This site asks a nanobody to satisfy two kinds of chemistry at once. Part of it is a helix that shows the solvent a stripe of greasy side chains broken up by polar and charged ones. Around the helix lie loops rich in asparagine, tyrosine and leucine, with a lysine close by. Oily binder side chains can cover the greasy patches, but any polar group they bury without a partner costs binding. The target is a peptidoglycan-binding domain-containing protein from Desulfosarcina, possibly one domain of a longer chain. Such domains typically recognise the bacterial cell wall.

Target sequence: FFRLSARHSDMEVFRIKGNLRLIKKLNLPAILEFAPPDGSGVRFMALVGLTDDELRLSDGDETFSVAPASLAGLWNGVAHIFWKNYFNYTGVIPISSPGEVILSLKVHLKAMGFPIQEMTAAYDTTTRLAVETIQARNGLAVDGMVGPMTKIALYNENPLLNGPRLAGGNPEQ

Starting nanobody sequence: DVQLVESGGGLVQPGGSLRLSCAASESNFGFNYEAWYRQGPGEQRELVAVIFPNGNTLYADSVKGRFTISRDNAKNMVYLLMSNLRPEDTAVYYCNRQGLSPWGQGTQVTVSS

Structure prediction before any mutation:
Amino acid sequence: FFRLSARHSDMEVFRIKGNLRLIKKLNLPAILEFAPPDGSGVRFMALVGLTDDELRLSDGDETFSVAPASLAGLWNGVAHIFWKNYFNYTGVIPISSPGEVILSLKVHLKAMGFPIQEMTAAYDTTTRLAVETIQARNGLAVDGMVGPMTKIALYNENPLLNGPRLAGGNPEQ
Amino acid sequence: DVQLVESGGGLVQPGGSLRLSCAASESNFGFNYEAWYRQGPGEQRELVAVIFPNGNTLYADSVKGRFTISRDNAKNMVYLLMSNLRPEDTAVYYCNRQGLSPWGQGTQVTVSS
Repeated sequence: FFRLSARHSDMEVFRIKGNLRLIKKLNLPAILEFAPPDGSGVRFMALVGLTDDELRLSDGDETFSVAPASLAGLWNGVAHIFWKNYFNYTGVIPISSPGEVILSLKVHLKAMGFPIQEMTAAYDTTTRLAVETIQARNGLAVDGMVGPMTKIALYNENPLLNGPRLAGGNPEQ
Repeated sequence: DVQLVESGGGLVQPGGSLRLSCAASESNFGFNYEAWYRQGPGEQRELVAVIFPNGNTLYADSVKGRFTISRDNAKNMVYLLMSNLRPEDTAVYYCNRQGLSPWGQGTQVTVSS
């Protein structure tokens, strides 16, 4: 259902399990998945704002402000993240990835200021080092392989892309 | 489902200039980059020039200083101004969004004396 809605807006949905610190760091539109303790079933709330002291949640009709501590026991850390996958590729780079996908990654890395050796379809050492730098900066496994979380981190750090953000672009201010 | 139509190619002498145009059927520019690619006879398609939504550009080393990519968002157009053309610039030129959309027919550029 969320995947169908995301495709109508050129968005992909990525389900994660984590905490609010991760959600804030991703800085992407999100729907939080709640399982109330009374067993009444799963509820979905759009996250429309997040600070250290406040979550703003929407059910589509109204917006609610709650303290982060209020989520204890109600939220198991599951969220559905909406992002524009500018790679248009769901596999792990560089594993079996098309040359055009590797080249697109290198275009973005070079534009972000990384010293990319050659603008070819080869996944070279300078490209791997740039990816690993992004991974380390974002608290990800530093393996030089671009899976979903690394794609999101790259999207988040690339100021050259236009796309929806949770906090309007700069959450660390 | 954006269709991209390339035009402006032709026969030109070495040292000459051409301006290629890329027209989009829909006005959904601005999310990611626009790019020009080229493919010579028996060769793989290679990246030539990139323009990002914020106006920043990148060029292949082989064309740097000779080619200029630009965009007119009001007209849904991307351009490639090619100067000081060389025989090795002979190719079919394609525009594409992100390098991953369906390819158009391209426009032939032939540099020959």

Numbering runs sequentially along each chain, not by an antibody scheme. Everything here is computed: structures and changes in binding are predictions, and none has been tested in the laboratory.

In the starting model, CDR1 and CDR2 do most of the work. The binder's F31 lies against the target's K84 and N162, while its Y33 hydrogen-bonds to S104 and rests on V107 and H108. Its V50 and F52 cover V107, and F52 also reaches A111 and L160. N54 and N56 sit on L160. From CDR3, L100 touches N88. This design is the first template; a substitution is kept only if the prediction improves.

## Trial 1: F31S

F31, in CDR1, lays its aromatic ring against the target's K84 and N162. The substitution puts a small hydroxyl side chain there.

Under F31S, predicted affinity for the target goes down, and the template stays. The variant's modelled placement is too uncertain to read new contacts from. The likely reason is size: serine cannot cover the surface that the phenylalanine ring covers.

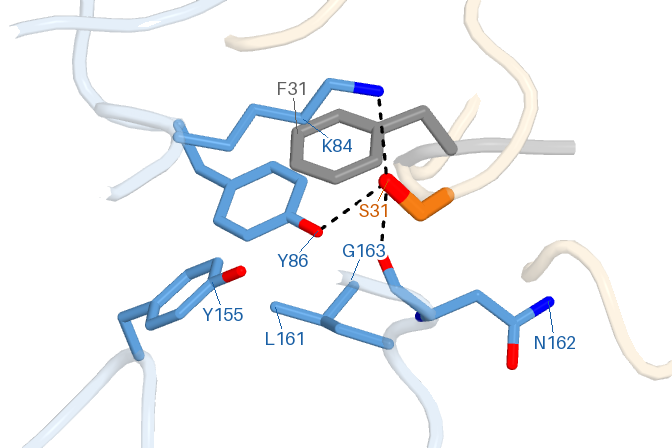
Close-up of F31S beside the target's K84, Y86, Y155, L161, N162 and G163, with the old side chain gray, the new one orange and target residues blue. Throughout, dashed lines are the polar contacts of just the one model drawn; the description keeps to bonds found in a majority of the models.

## Trial 2: G30T

G30 is the CDR1 neighbour of F31. It has no side chain, but its backbone hydrogen-bonds to the target's N162. Threonine adds a small branched side chain with a hydroxyl.

With G30T, the complex is predicted to form about as readily as before, so the template is unchanged. T30 has no lasting contact with the target, and the bond to N162 is gone. That bond probably contributes little by itself.

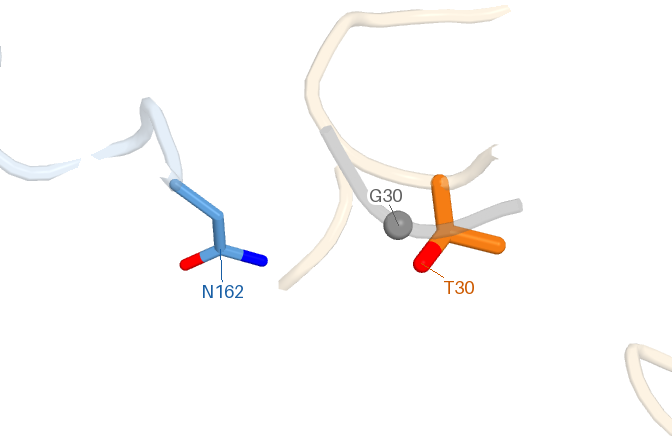
Close-up of G30T and the target's N162.

## Trial 3: G99A

G99 sits in CDR3 and only grazes the target's E100. Alanine adds a single methyl group.

When introduced into this binder, G99A has next to no predicted effect on binding, and the template carries on as it was. A99 now rests against E100, but a methyl group beside a charged side chain probably has little to offer.

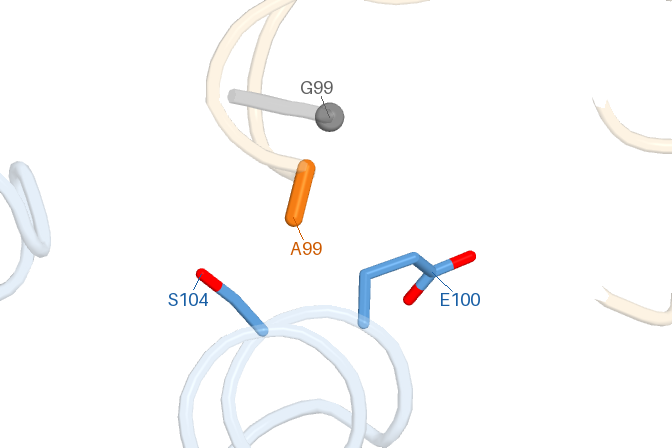
Close-up of G99A near the target's E100 and S104.

## Trial 4: F31L and L58D

Two CDR positions change together. F31 covers the target's K84 and N162, and leucine would keep the grease but lose the ring. L58, in CDR2, touches the target's K110, and aspartate would replace its oily side chain with a negative charge.

Swap in both and the binder ends up a weaker one by prediction; the template stays. Neither new residue is placed reliably enough to describe its contacts. Losing the aromatic ring at 31 may matter, but the pair cannot be separated here.

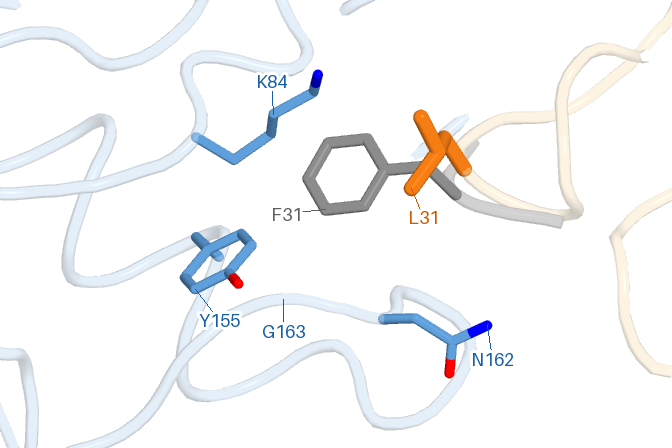
Close-up of F31L, with the target's K84, Y155, N162 and G163.

## Trial 5: F52L and N56Y

Both positions are in CDR2. F52 spans the target's V107, A111 and L160, and N56 also touches L160. The substitutions shorten the first side chain and enlarge the second.

Carrying F52L and N56Y, the complex is predicted to be less stable than the template, which is kept. The model does not settle where either new side chain goes. Leucine may fill the space between V107 and L160 less well than phenylalanine, though the bulkier tyrosine could equally be at fault.

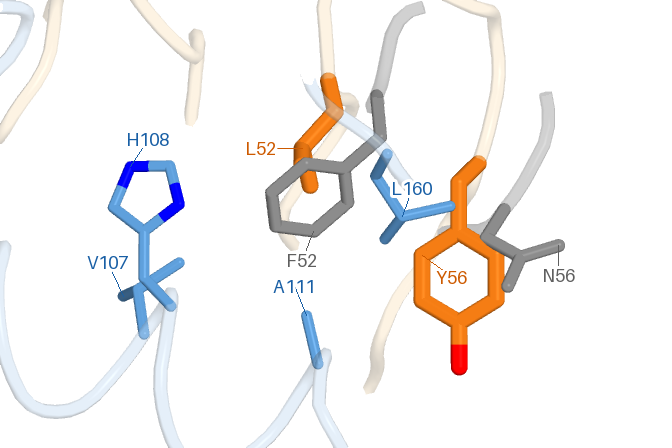
Close-up of F52L and N56Y around the target's V107, H108, A111 and L160.

## Trial 6: F31H and Q98L

F31 again covers the target's K84 and N162, and histidine would be a smaller, more polar ring. Q98, in CDR3, lightly touches the target's Y86 and S104, and leucine would make it purely oily.

Under F31H and Q98L, predicted affinity goes down by a wide margin, and the template stands. No dependable contacts can be read for either new residue. Both changes alter polarity at the interface, and this trial cannot say which does more damage.

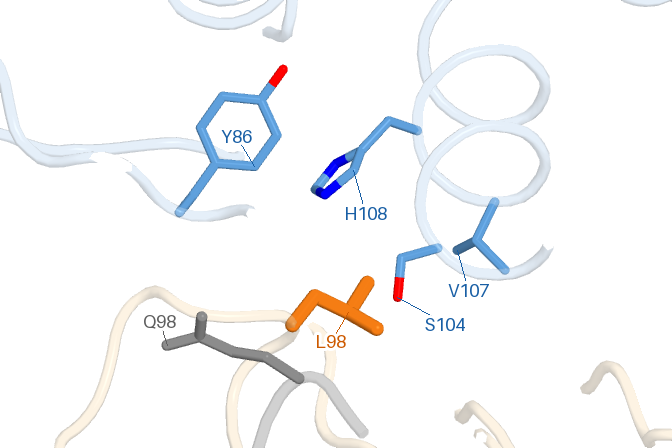
Close-up of Q98L with the target's Y86, S104, V107 and H108.

## Trial 7: Q98T

Q98 is tested alone, still only brushing the target's Y86 and S104. Threonine keeps some polarity but is shorter.

If the binder undergoes Q98T, its complex is predicted to form less readily, so the template does not change. The new side chain's position is unclear in the model. Threonine's shorter reach is a plausible reason.

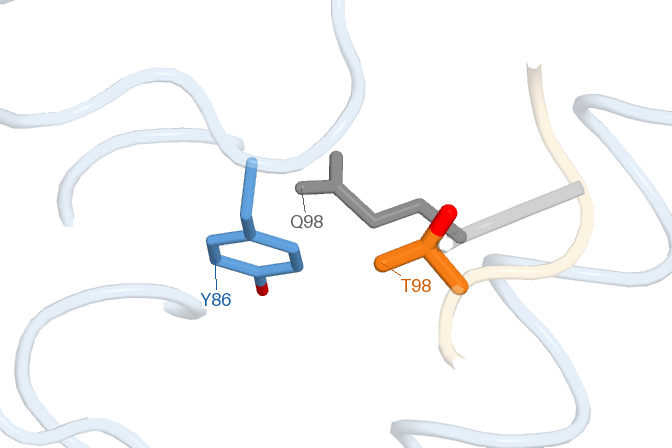
Close-up of Q98T and the target's Y86.

## Trial 8: G30R and F31N

These CDR1 neighbours change together. G30 offers its backbone to the target's N162, and F31 covers K84 and N162. The pair brings in a long positive side chain and a small polar one.

When introduced into this binder, G30R and F31N are predicted to impair binding severely, and the template is retained. Their contacts cannot be read with any confidence. Asparagine gives up the aromatic cover at 31, a likely part of the loss; arginine's share is unknown.

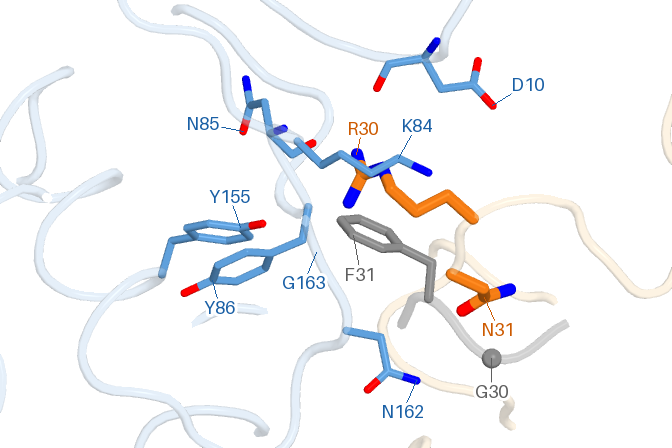
Close-up of F31N and G30R, laid onto the earlier design's pose, with the target's D10, K84, N85, Y86, Y155, N162 and G163.

## Trial 9: N28I and L100Y

N28, at the start of CDR1, has no lasting target contact. L100, in CDR3, rests on the target's N88. The substitutions place an oily side chain at 28 and an aromatic one with a hydroxyl at 100.

Swap in both and the binder ends up a stronger one by prediction, so this design becomes the template. The direct contacts do not explain why: I28 touches nothing and Y100 only skims N88. Elsewhere, framework residues Q44 and L47 gain contacts with the target's T120 and M119, while N32 loses its hydrogen bond to H108. Credit stays with the pair.

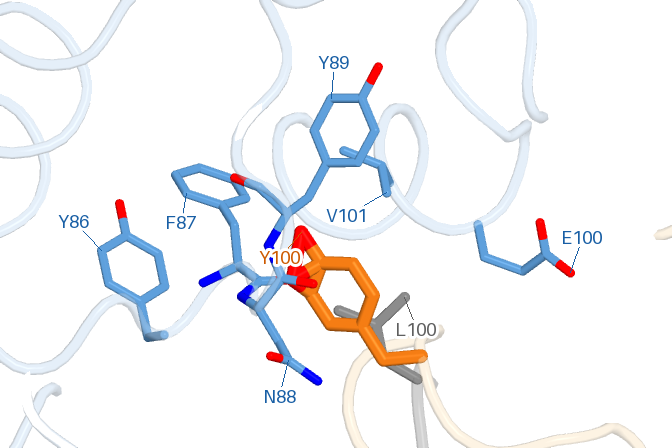
Close-up of L100Y near the target's Y86, F87, N88, Y89, E100 and V101.

## Trial 10: Q98L

In the new template, Q98 is busier. Its side chain hydrogen-bonds to the backbone of the target's Y86 and to S104 and H108, and it also lies against Y86. Leucine is again the replacement.

Carrying Q98L, the complex is predicted to be less stable than the template, which is kept. L98 rests only on S104. L47 picks up L103 but loses M119, and Q44 loses T120. Leucine cannot replace glutamine's hydrogen bonds, which probably explains the drop.

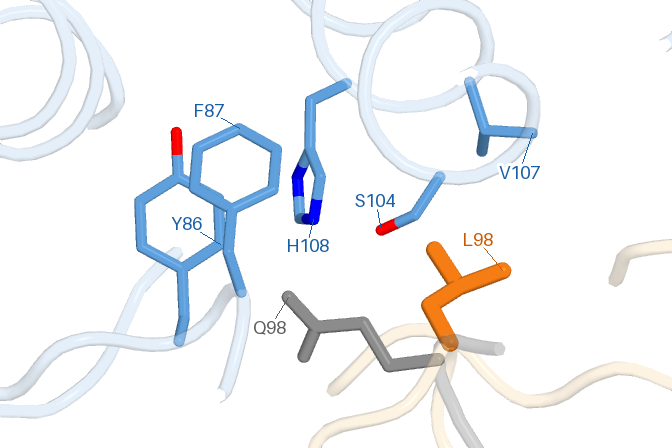
Close-up of Q98L with the target's Y86, F87, S104, V107 and H108.

## Trial 11: G30A

In this template G30 has no lasting contact with the target. Alanine adds one methyl group.

Under G30A, predicted affinity goes down, and the template stays. A30 just grazes N162, while L58 in CDR2 lets go of the target's A111. These contacts do not clearly account for the result.

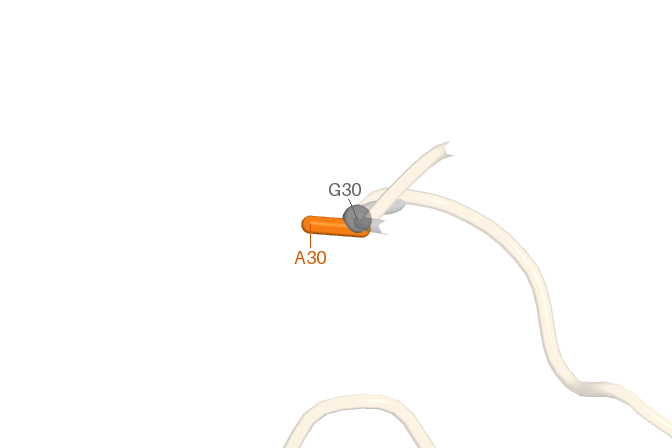
Close-up of G30A, where no target residue is close enough to be drawn.

## Trial 12: G30S and Y33I

G30 still touches nothing lasting. Y33, also in CDR1, hydrogen-bonds to the target's S104 and covers V107 and H108. The pair puts a small hydroxyl at 30 and swaps the tyrosine for a branched, oily side chain.

If the binder undergoes G30S and Y33I, its complex is predicted to form more readily, and this design becomes the template. The binder shifts on the target. I33 now meets Y86 and L161, P53 also reaches Y86, Q98 rests on V107, and the backbone of G99 hydrogen-bonds to S104. Several framework contacts disappear. An oily side chain suits the oily faces of Y86 and L161, but S30, which just reaches K84, may share the credit.

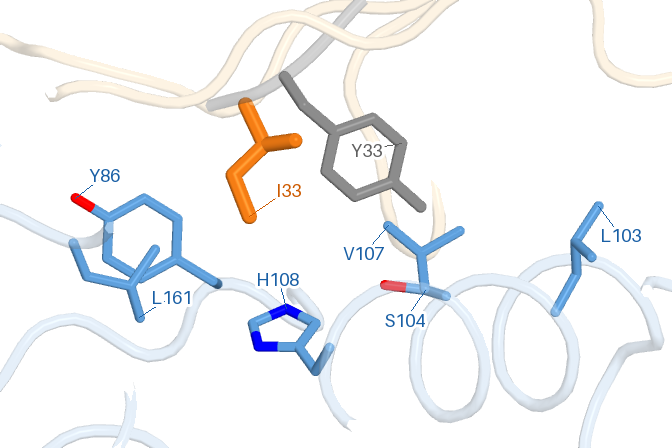
Close-up of Y33I among the target's Y86, L103, S104, V107, H108 and L161.

## Trial 13: S30R and R97A

S30 grazes the target's K84, and R97 in CDR3 has no lasting contact. One substitution adds a positive charge, and the other removes one.

When introduced into this binder, S30R and R97A are predicted to impair binding badly, so the template is unchanged. R30 does form a salt bridge with the target's D10. However, the backbone hydrogen bonds from G99 to S104 and from Y100 to F87 and N88 all vanish. The new charge pair probably cannot repay that loss.

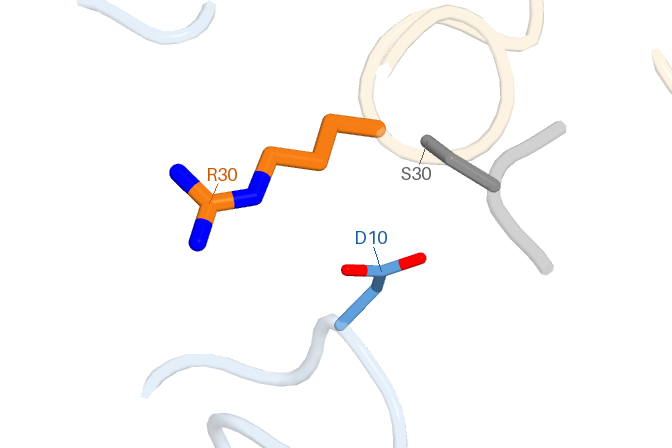
Close-up of S30R and the target's D10, with the old binder laid onto the new pose.

## Trial 14: F52V and G99N

F52 covers the target's V107, A111 and L160, and the backbone of G99 hydrogen-bonds to S104. The pair trims the CDR2 ring to a small oily side chain and gives the CDR3 glycine a polar one.

Swap in both and the binder ends up far weaker by prediction; the template holds. The new contacts are too uncertain to describe. Valine is too small to cover what phenylalanine does, a likely contributor, but asparagine's part cannot be separated.

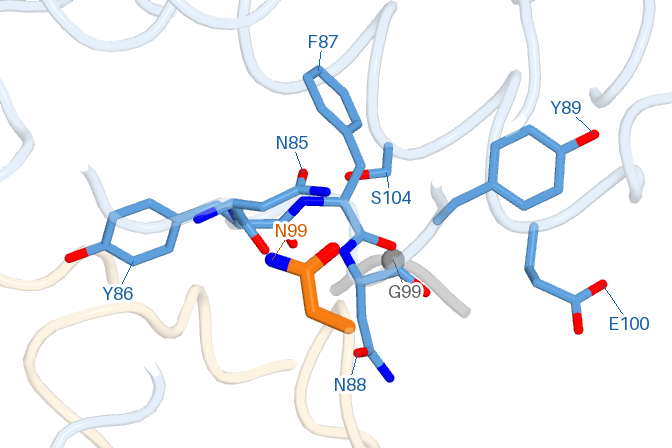
Close-up of G99N, laid onto the earlier design's pose, with the target's N85, Y86, F87, N88, Y89, E100 and S104.

## Trial 15: V50Y and G99D

V50, in CDR2, rests on the target's V107, and G99 keeps its backbone bond to S104. The substitutions bring a large aromatic side chain to 50 and a negative charge to 99.

Carrying V50Y and G99D, the complex is predicted to be much less stable than the template, which stays in place. Neither side chain has a trustworthy position. Aspartate near the target's E100 would set like charges against each other, one possible reason alongside tyrosine's bulk.

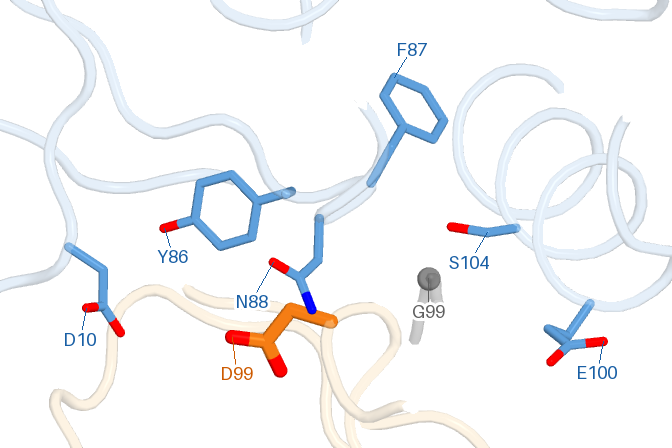
Close-up of G99D, laid onto the earlier design's pose, near the target's D10, Y86, F87, N88, E100 and S104.

## Trial 16: N54R

N54, in CDR2, lies on the target's L160 and shares a backbone-to-backbone hydrogen bond with it. Arginine is longer and positively charged.

Under N54R, predicted affinity goes up, and the variant becomes the template. R54 stays on L160, and its side chain hydrogen-bonds to N162 and to the backbone of P159 and L161. F31 gains contact with N162, while G99 loses its bond to S104. Arginine's length and several polar groups probably let it serve this loop better than asparagine.

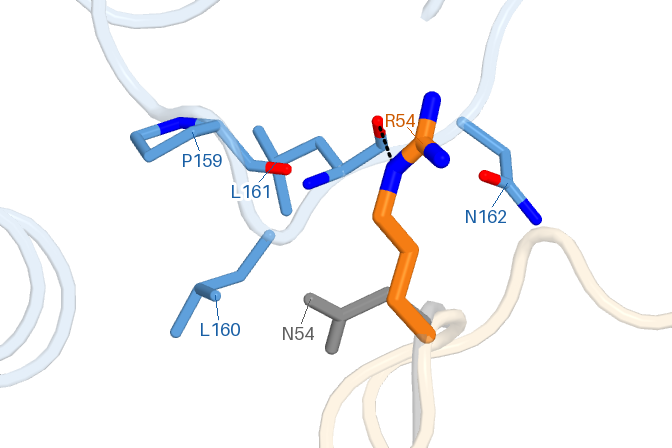
Close-up of N54R along the target's P159, L160, L161 and N162.

## Trial 17: Q98L

Q98 now makes a single hydrogen bond, to the target's S104, and lies against S104 and V107. Leucine is tried here once more.

With Q98L, the complex is predicted to form more readily, and the design is carried forward. L98 keeps both neighbours, S104 and V107, and R97 gains contact with N88. With only one hydrogen bond to give up, an oily side chain beside V107 is probably the better fit.

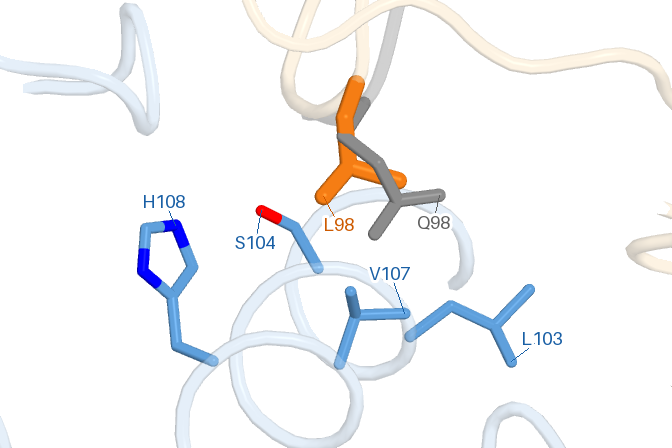
Close-up of Q98L with the target's L103, S104, V107 and H108.

## The best design

The design from trial 17 is the best overall, and its predicted binding is far stronger than the start's. It carries N28I, G30S, Y33I, N54R, Q98L and L100Y.

Final nanobody sequence: DVQLVESGGGLVQPGGSLRLSCAASESIFSFNIEAWYRQGPGEQRELVAVIFPRGNTLYADSVKGRFTISRDNAKNMVYLLMSNLRPEDTAVYYCNRLGYSPWGQGTQVTVSS

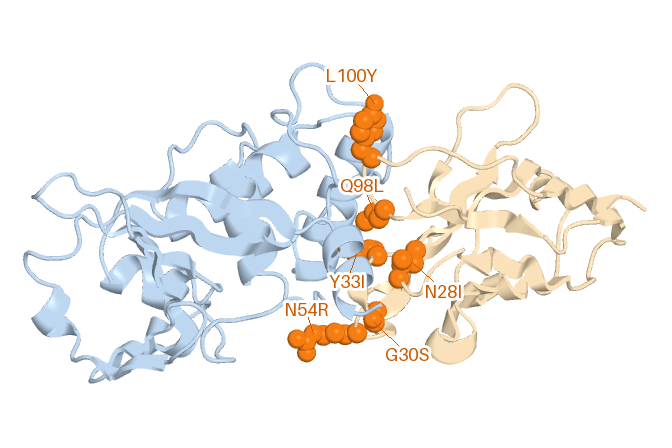
The whole final complex, with the target pale blue, the binder pale orange and the side chains that differ from the start shown as orange spheres.

## What this target wants from a binder

The predictions favor an oily centre with polar contacts around it. In CDR2, F52 covers the target's V107, A111, L160 and L161, with V50 beside it on V107. Smaller replacements at 52 and a tyrosine at 50 appear only in losing pairs, so keeping the originals is the cautious choice. At 54, a long side chain that can form several hydrogen bonds suits the loop from P159 to N162, and arginine does this well.

In CDR1, position 31 favors phenylalanine. Serine alone weakens the prediction, and leucine, histidine and asparagine all sit in losing pairs. Isoleucine at 33 suits Y86 and L161, though it arrives together with G30S. Position 30 is hard to read: threonine is neutral and alanine worse in earlier templates, while arginine appears only in badly losing pairs, even when it finds a salt bridge.

In CDR3, position 98 depends on its surroundings. Glutamine is favored while it holds several hydrogen bonds, and leucine once the binder has shifted and the side chain faces V107 with little polar bonding to lose. Tyrosine at 100 ends up against Y89, P98, E100 and V101, but its benefit is never separated from that of N28I. Glycine at 99 tolerates alanine; asparagine and aspartate there come only with heavy predicted losses, each alongside a CDR2 change.

The broader lesson is to retest a substitution after the binding pose changes, since the same side chain can meet a different surface.